Client: The target is a death domain-containing protein from Amphimedon queenslandica, possibly just one domain of it: MPNPELLMKKVPLQRDLLRLFNGQSDQWQTIGTGLGVSHSDLMPLPGQALNNLGMIFDRWLKAYKNVTWKAICNLCEDWDQLGQSKAKVAKFLESDRAHEEYGTKPDFDG

The starting binder is a nanobody, numbered sequentially along its chain: QVQLQESGGGLVQPGGSLRLSCAASGTSLFLFRMGWYRQAPGKERELVASINLDDNTKYAESVEGRFTISRDNVKNTLYLQMNSLKPEDTAMYYCRDGLYGSWGQGTQVTVSS

Consultant: All the structures and binding outcomes we discuss come from computation, and none is a measurement.

Client: The first mutant combines S28->T in CDR1 with L53->N in CDR2. S28 rests against the target's P4 and makes a backbone hydrogen bond to E94, while L53 lies against the target's M8 and K70. Is it predicted to bind more strongly or more weakly than the start?

Consultant: More strongly, so it becomes the working design. T28 keeps serine's contacts and also leans on E94. N53 keeps leucine's, and its amide adds a hydrogen bond to the target's N74. Either mutation could account for the gain.

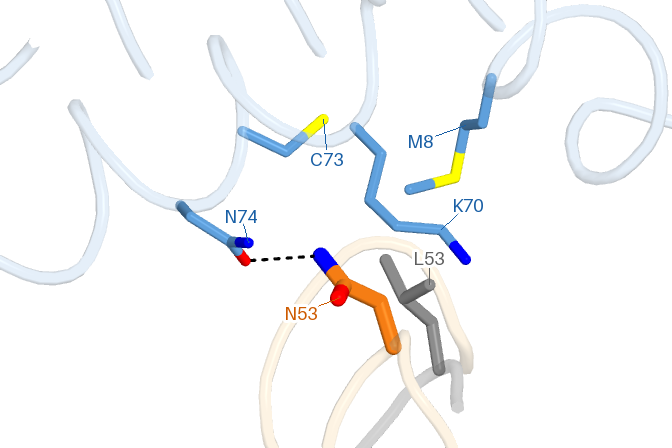
L53->N beside the target's M8, K70, C73 and N74, with the old side chain gray, the new one orange and target residues blue. These views use one predicted model apiece and draw its polar contacts as dashes; the text goes by what most predictions agree on, which may be fewer bonds.

Client: F30 in CDR1 only grazes the target's M8. How does F30->A change predicted binding?

Consultant: It leaves binding much as it is, and we keep F30. Alanine also brushes M8. The binder's Y100 gains contact with the target's A87, while its T27 loses a hydrogen bond to E94. The ring seems to contribute little here.

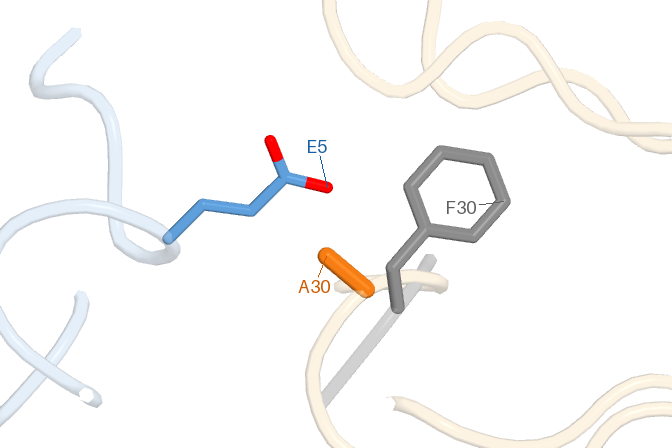
F30->A, shown with the target's E5.

Client: N56 in CDR2 has no lasting contact with the target. Does N56->I affect modelled binding?

Consultant: It doesn't appear to, so N56 stays. Isoleucine makes no stable contact either, which probably explains the indifference.

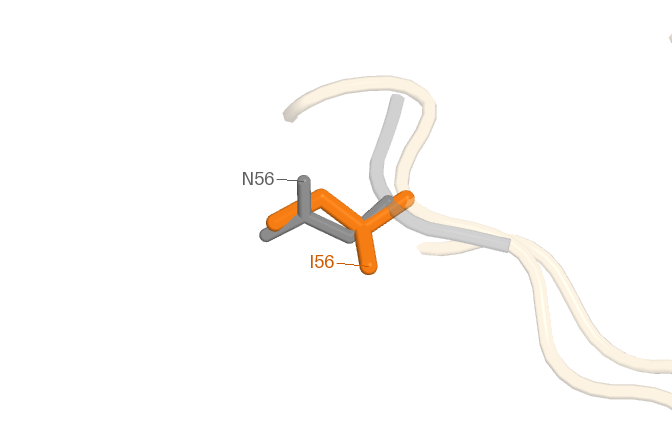
N56->I, with no target residue near enough to draw.

Client: L99 in CDR3 sits against the target's K86 and A90. Is L99->M predicted to bind worse than the working design?

Consultant: Yes, it binds worse, and we keep leucine. The mutant has no reliable placement on the target, so its contacts can't be read. Branched leucine may fit this patch better than the longer, more flexible methionine.

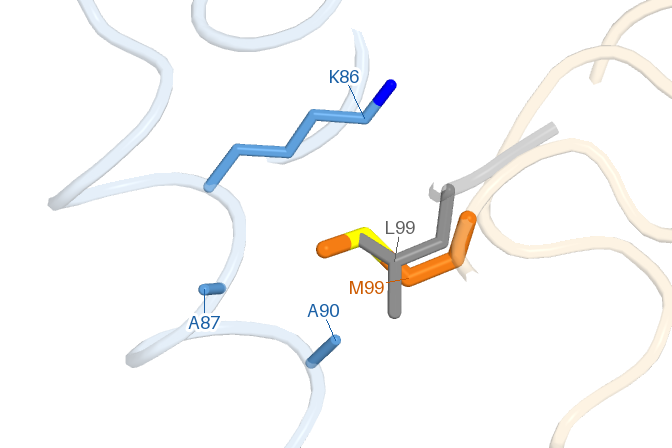
L99->M near the target's K86, A87 and A90.

Client: D54 in CDR2 forms a salt bridge with the target's K70. What does D54->N do to predicted affinity?

Consultant: It leaves it about the same, so the working design stands. N54 hydrogen-bonds to K70, and the binder's N53 adds a backbone hydrogen bond to that lysine. Neutral partners apparently make up for the salt bridge.

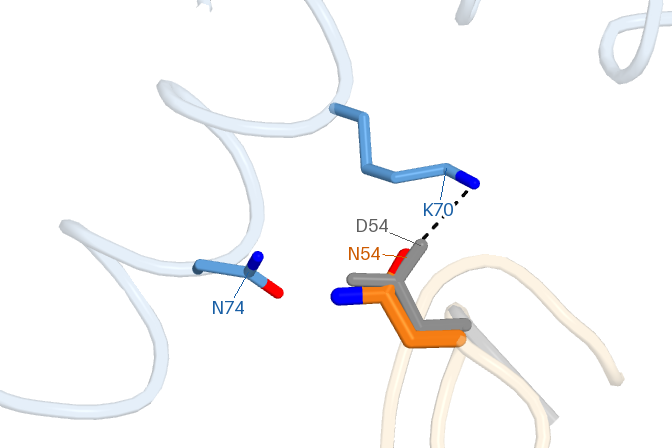
D54->N with the target's K70 and N74.

Client: Now pair D54->N, again replacing the salt bridge, with R33->T in CDR1. R33 hydrogen-bonds to the target's E77 through the backbone. Stronger or weaker in the prediction?

Consultant: Stronger, and both mutations enter the working design. T33 keeps the backbone bond and adds a side-chain hydrogen bond to E77, while N54 bonds to K70. The binder's T27 and framework N73 lose their bonds to the target's E94 and E5. Since D54->N alone changed little, threonine probably drives the gain, its short hydroxyl well placed for the carboxylate.

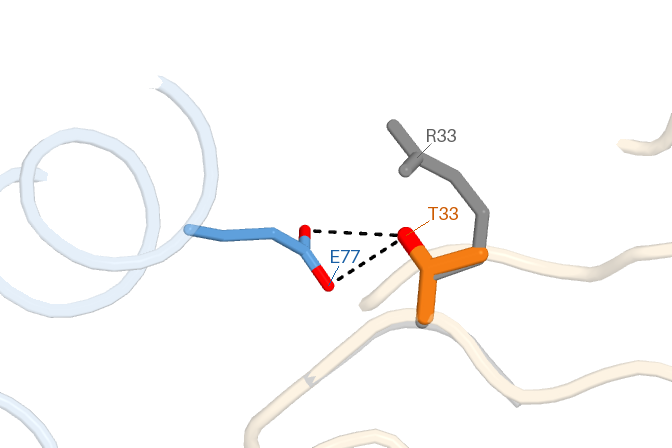
R33->T beside the target's E77.

Client: In this working design, the binder's F30 lies against the target's P4, E5 and M8. How does F30->A change modelled binding now?

Consultant: It leaves it roughly as is, and F30 stays. Alanine only skims M8, but the binder's N73 regains its hydrogen bond to E5. That may offset the loss, or the ring's contacts may be worth little.

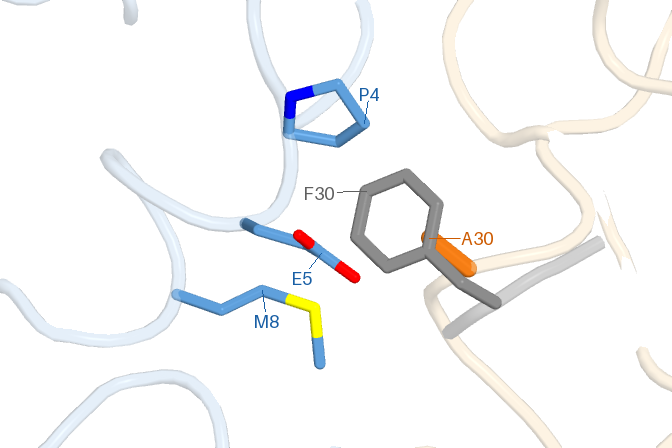
F30->A with the target's P4, E5 and M8.

Client: The binder's T33 hydrogen-bonds to the target's E77, and its L99 touches K86 and A90. Do T33->D and L99->A together affect predicted binding?

Consultant: They seem to: binding weakens sharply, and neither is kept. No dependable complex emerges. Aspartate would put a negative charge beside E77, and alanine would remove most of leucine's nonpolar surface, but this mutant can't separate those effects.

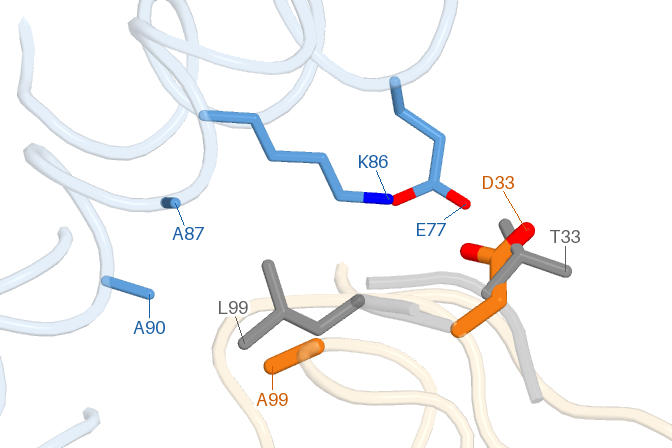
T33->D and L99->A with the target's E77, K86, A87 and A90.

Client: Take T33->Y with L99->A, altering those same contacts with the target's E77, K86 and A90. Is that predicted to bind worse than the working design?

Consultant: Yes, far worse, so we drop both. Again the binder's position is uncertain. Tyrosine may be too bulky, alanine too small, or both.

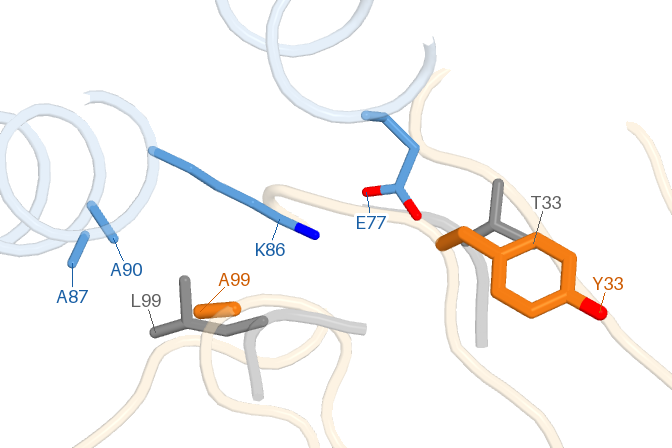
T33->Y and L99->A with the target's E77, K86, A87 and A90.

Client: The binder's N53 touches the target's M8 and K70 and hydrogen-bonds to N74. What does N53->D do to computed affinity?

Consultant: It lowers it greatly, and N53 stays. There is no trustworthy arrangement to inspect. Aspartate is nearly the same shape as asparagine, so the likely causes are its charge and the loss of the amide's hydrogen-bond donor.

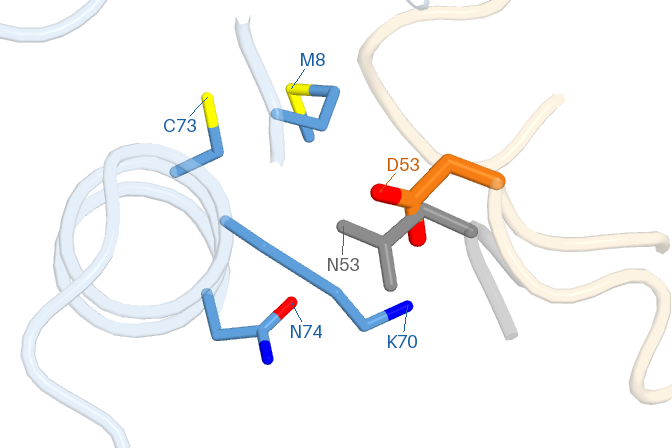
N53->D among the target's M8, K70, C73 and N74.

Client: M34 in CDR1 makes no steady contact with the target. Is M34->S a stronger or a weaker binder in the model?

Consultant: A stronger one, and it becomes the working design. Serine makes no steady contact either, though the binder's N73 recovers its hydrogen bond to the target's E5. That bond also returned with F30->A without benefit, so the contacts don't really explain this. Position 34 usually faces a nanobody's core, and it might influence how the loop sits.

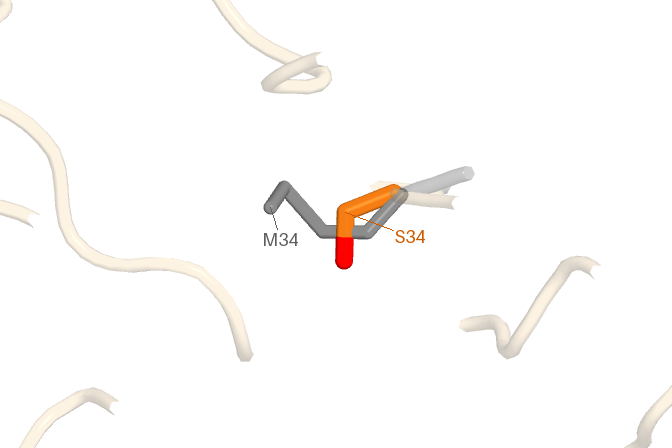
M34->S, with no target residue close enough to show.

Client: L31 in CDR1 nestles against the target's M8 and A90. How does L31->I change predicted binding?

Consultant: It erodes it, so leucine stays. Isoleucine keeps M8 and reaches the target's P4, C73 and L93, but loses A90. Branching closer to the backbone may spoil the fit, despite the new neighbors.

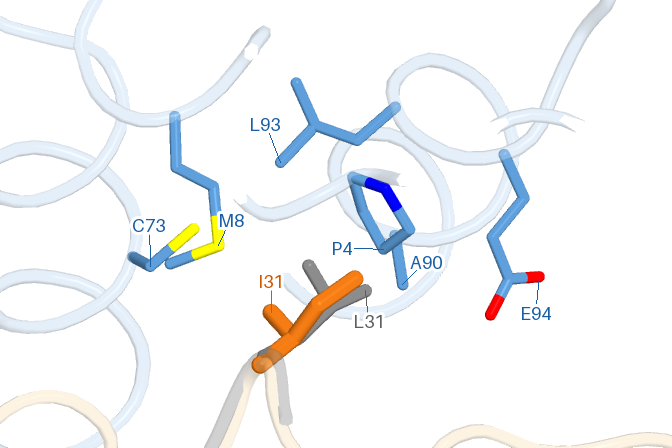
L31->I among the target's P4, M8, C73, A90, L93 and E94.

Client: Return to the binder's N53, with its M8 and K70 contacts and its bond to the target's N74. Does N53->Q affect modelled binding?

Consultant: It seems to: binding weakens, and we keep asparagine. Glutamine still bonds to N74 but leaves M8 and K70, and the binder's N54 switches its hydrogen bond from K70 to N74. The extra methylene appears to draw this loop away from K70.

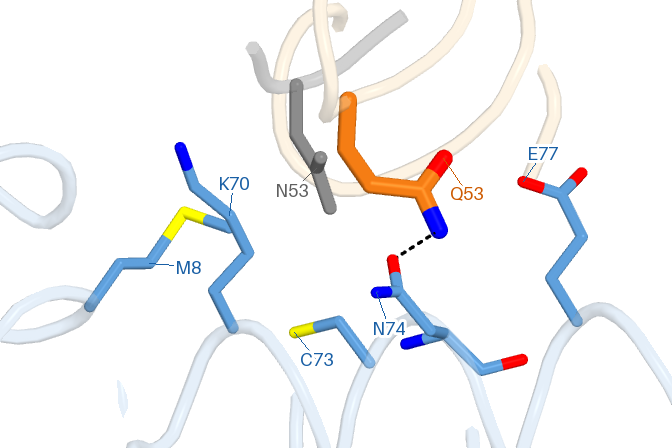
N53->Q with the target's M8, K70, C73, N74 and E77.

Client: The binder's T28 touches the target's E94 and hydrogen-bonds to it through both backbone and side chain. G98 in CDR3 makes a backbone bond to the target's K86. Is T28->I with G98->N predicted to bind worse?

Consultant: Yes, much worse, and neither is carried forward. I28 touches the target's P4 and E94 but loses the hydrogen bonds. N98 keeps the K86 bond, though a side chain might strain the loop where glycine was. Either mutation could be responsible.

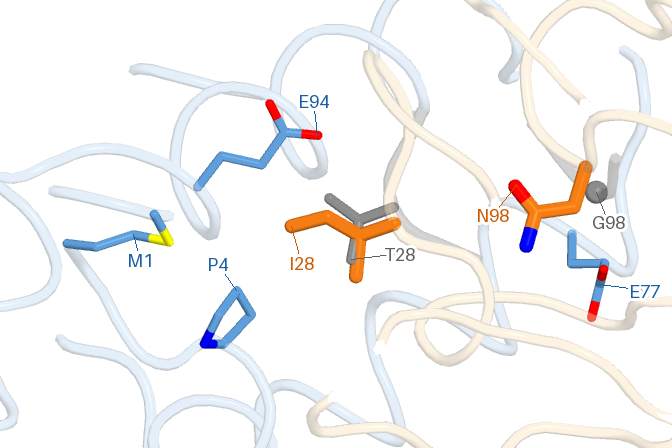
T28->I and G98->N with the target's M1, P4, E77 and E94.

Client: What does T33->Y alone do to predicted affinity, replacing the binder threonine that bonds to the target's E77?

Consultant: It lowers it steeply, so T33 stays. The model finds no convincing placement even with L99 intact, so tyrosine is damaging by itself. Long, flexible arginine was accommodated here, which suggests that the rigid ring is the difficulty.

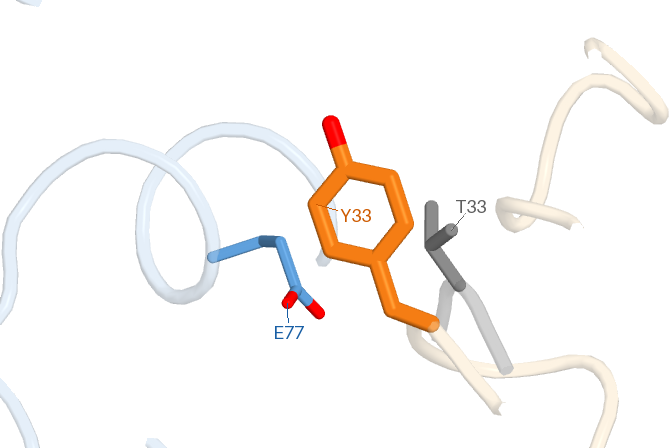
T33->Y beside the target's E77.

Client: Consider T28->P with N53->A in the binder. T28 bonds to the target's E94, while N53 touches M8 and K70 and bonds to N74. Stronger or weaker, as predicted?

Consultant: Far weaker, and the working design stands. Proline, which has no backbone NH, touches E94 without hydrogen bonding. Alanine hardly reaches K70 and N74, and the binder's F30 loses contact with the target's E5. Both sites give up bonds, so I can't divide the blame.

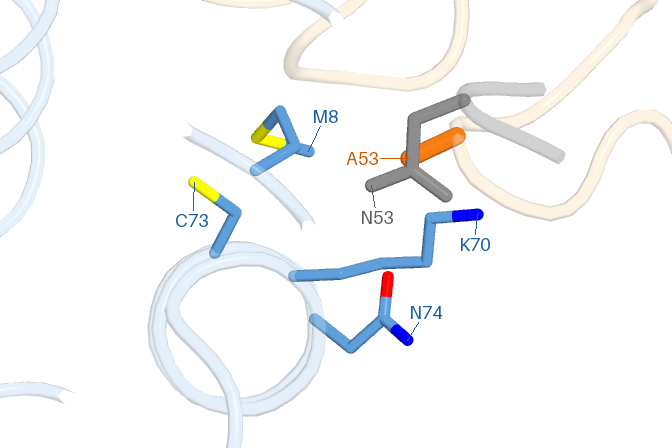
N53->A with the target's M8, K70, C73 and N74.

Client: How does T28->W change predicted binding, given the binder threonine's backbone and side-chain bonds to the target's E94?

Consultant: It boosts it greatly, and W28 joins the working design. Tryptophan gives up the side-chain bond to E94 but keeps the backbone one. It spreads over the target's M1, P2, N3, P4 and E94 and hydrogen-bonds to the backbone of M1 and P2. Nearby, the binder's T27 bonds to E94 again, F30 reaches N3 and L31 touches P4. The broad indole probably gives the target's N-terminal loop a surface to settle against.

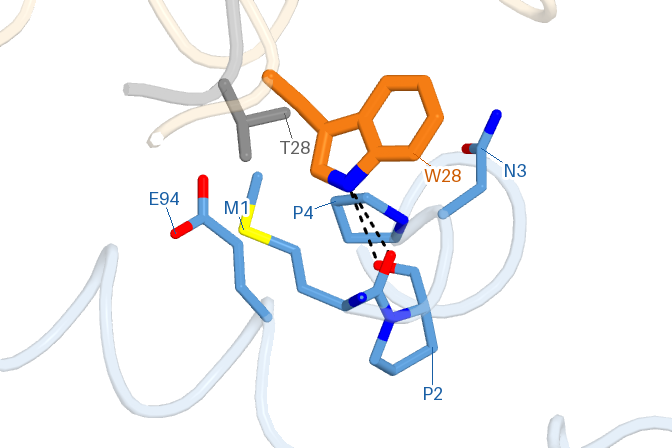
T28->W with the target's M1, P2, N3, P4 and E94.

Client: With W28 present, the binder's N53 touches the target's M8 and K70, with a backbone bond to K70 and a side-chain bond to N74. Does N53->D affect modelled binding here?

Consultant: It seems to: binding weakens greatly, so N53 stays. Aspartate loses those contacts and lies close to the target's negatively charged E77, and the binder's N73 loses its bond to E5. Repulsion from E77 is a plausible cause, and it fits the earlier aspartate result.

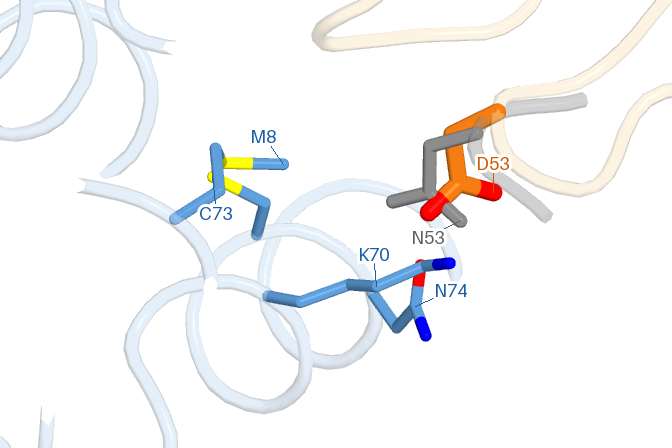
N53->D with the target's M8, K70, C73 and N74.

Client: Which design comes out best overall?

Consultant: The one carrying S28->W, R33->T, M34->S, L53->N and D54->N. It is predicted to bind far better than the start, with a confidently modelled interface: QVQLQESGGGLVQPGGSLRLSCAASGTWLFLFTSGWYRQAPGKERELVASINNNDNTKYAESVEGRFTISRDNVKNTLYLQMNSLKPEDTAMYYCRDGLYGSWGQGTQVTVSS

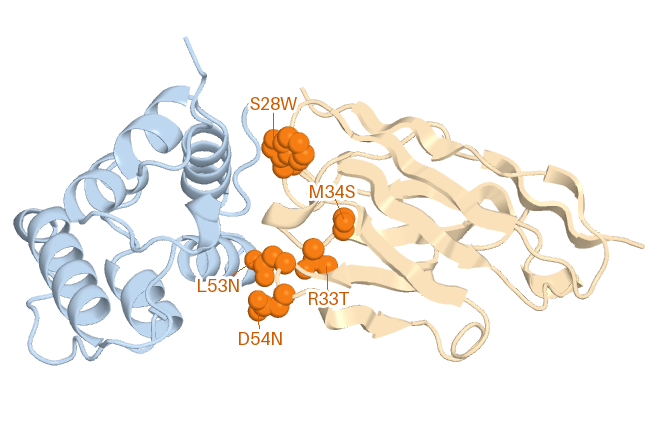
The whole final complex, with the target pale blue, the binder pale orange and side chains that differ from the start as orange spheres.

Client: So what does this target want from a binder?

Consultant: In CDR1, the predictions favor tryptophan at 28, covering the target's N-terminal loop while keeping the backbone bond to E94. They favor leucine at 31 against the target's M8 and A90, and threonine at 33 to hydrogen-bond with E77. Serine at 34 helps for unclear reasons. The binder's F32 lies against the target's C73, E77, K86 and A90, but its importance is untested.

In CDR2, they favor a short, neutral amide at 53, reaching the target's M8, K70 and N74, with either asparagine or aspartate at 54 to meet K70. In CDR3, they support keeping G98 and L99 against the target's K86 and A90 patch. Binder positions 30 and 56 look tolerant of the replacements tried.

The predictions argue against aspartate at 53 and tyrosine at 33, and even against the conservative L31->I, N53->Q and L99->M. T28->I, T28->P, T33->D, N53->A, G98->N and L99->A appear only in pairs with much weaker predicted binding, so each is suspect, though its own cost is unknown.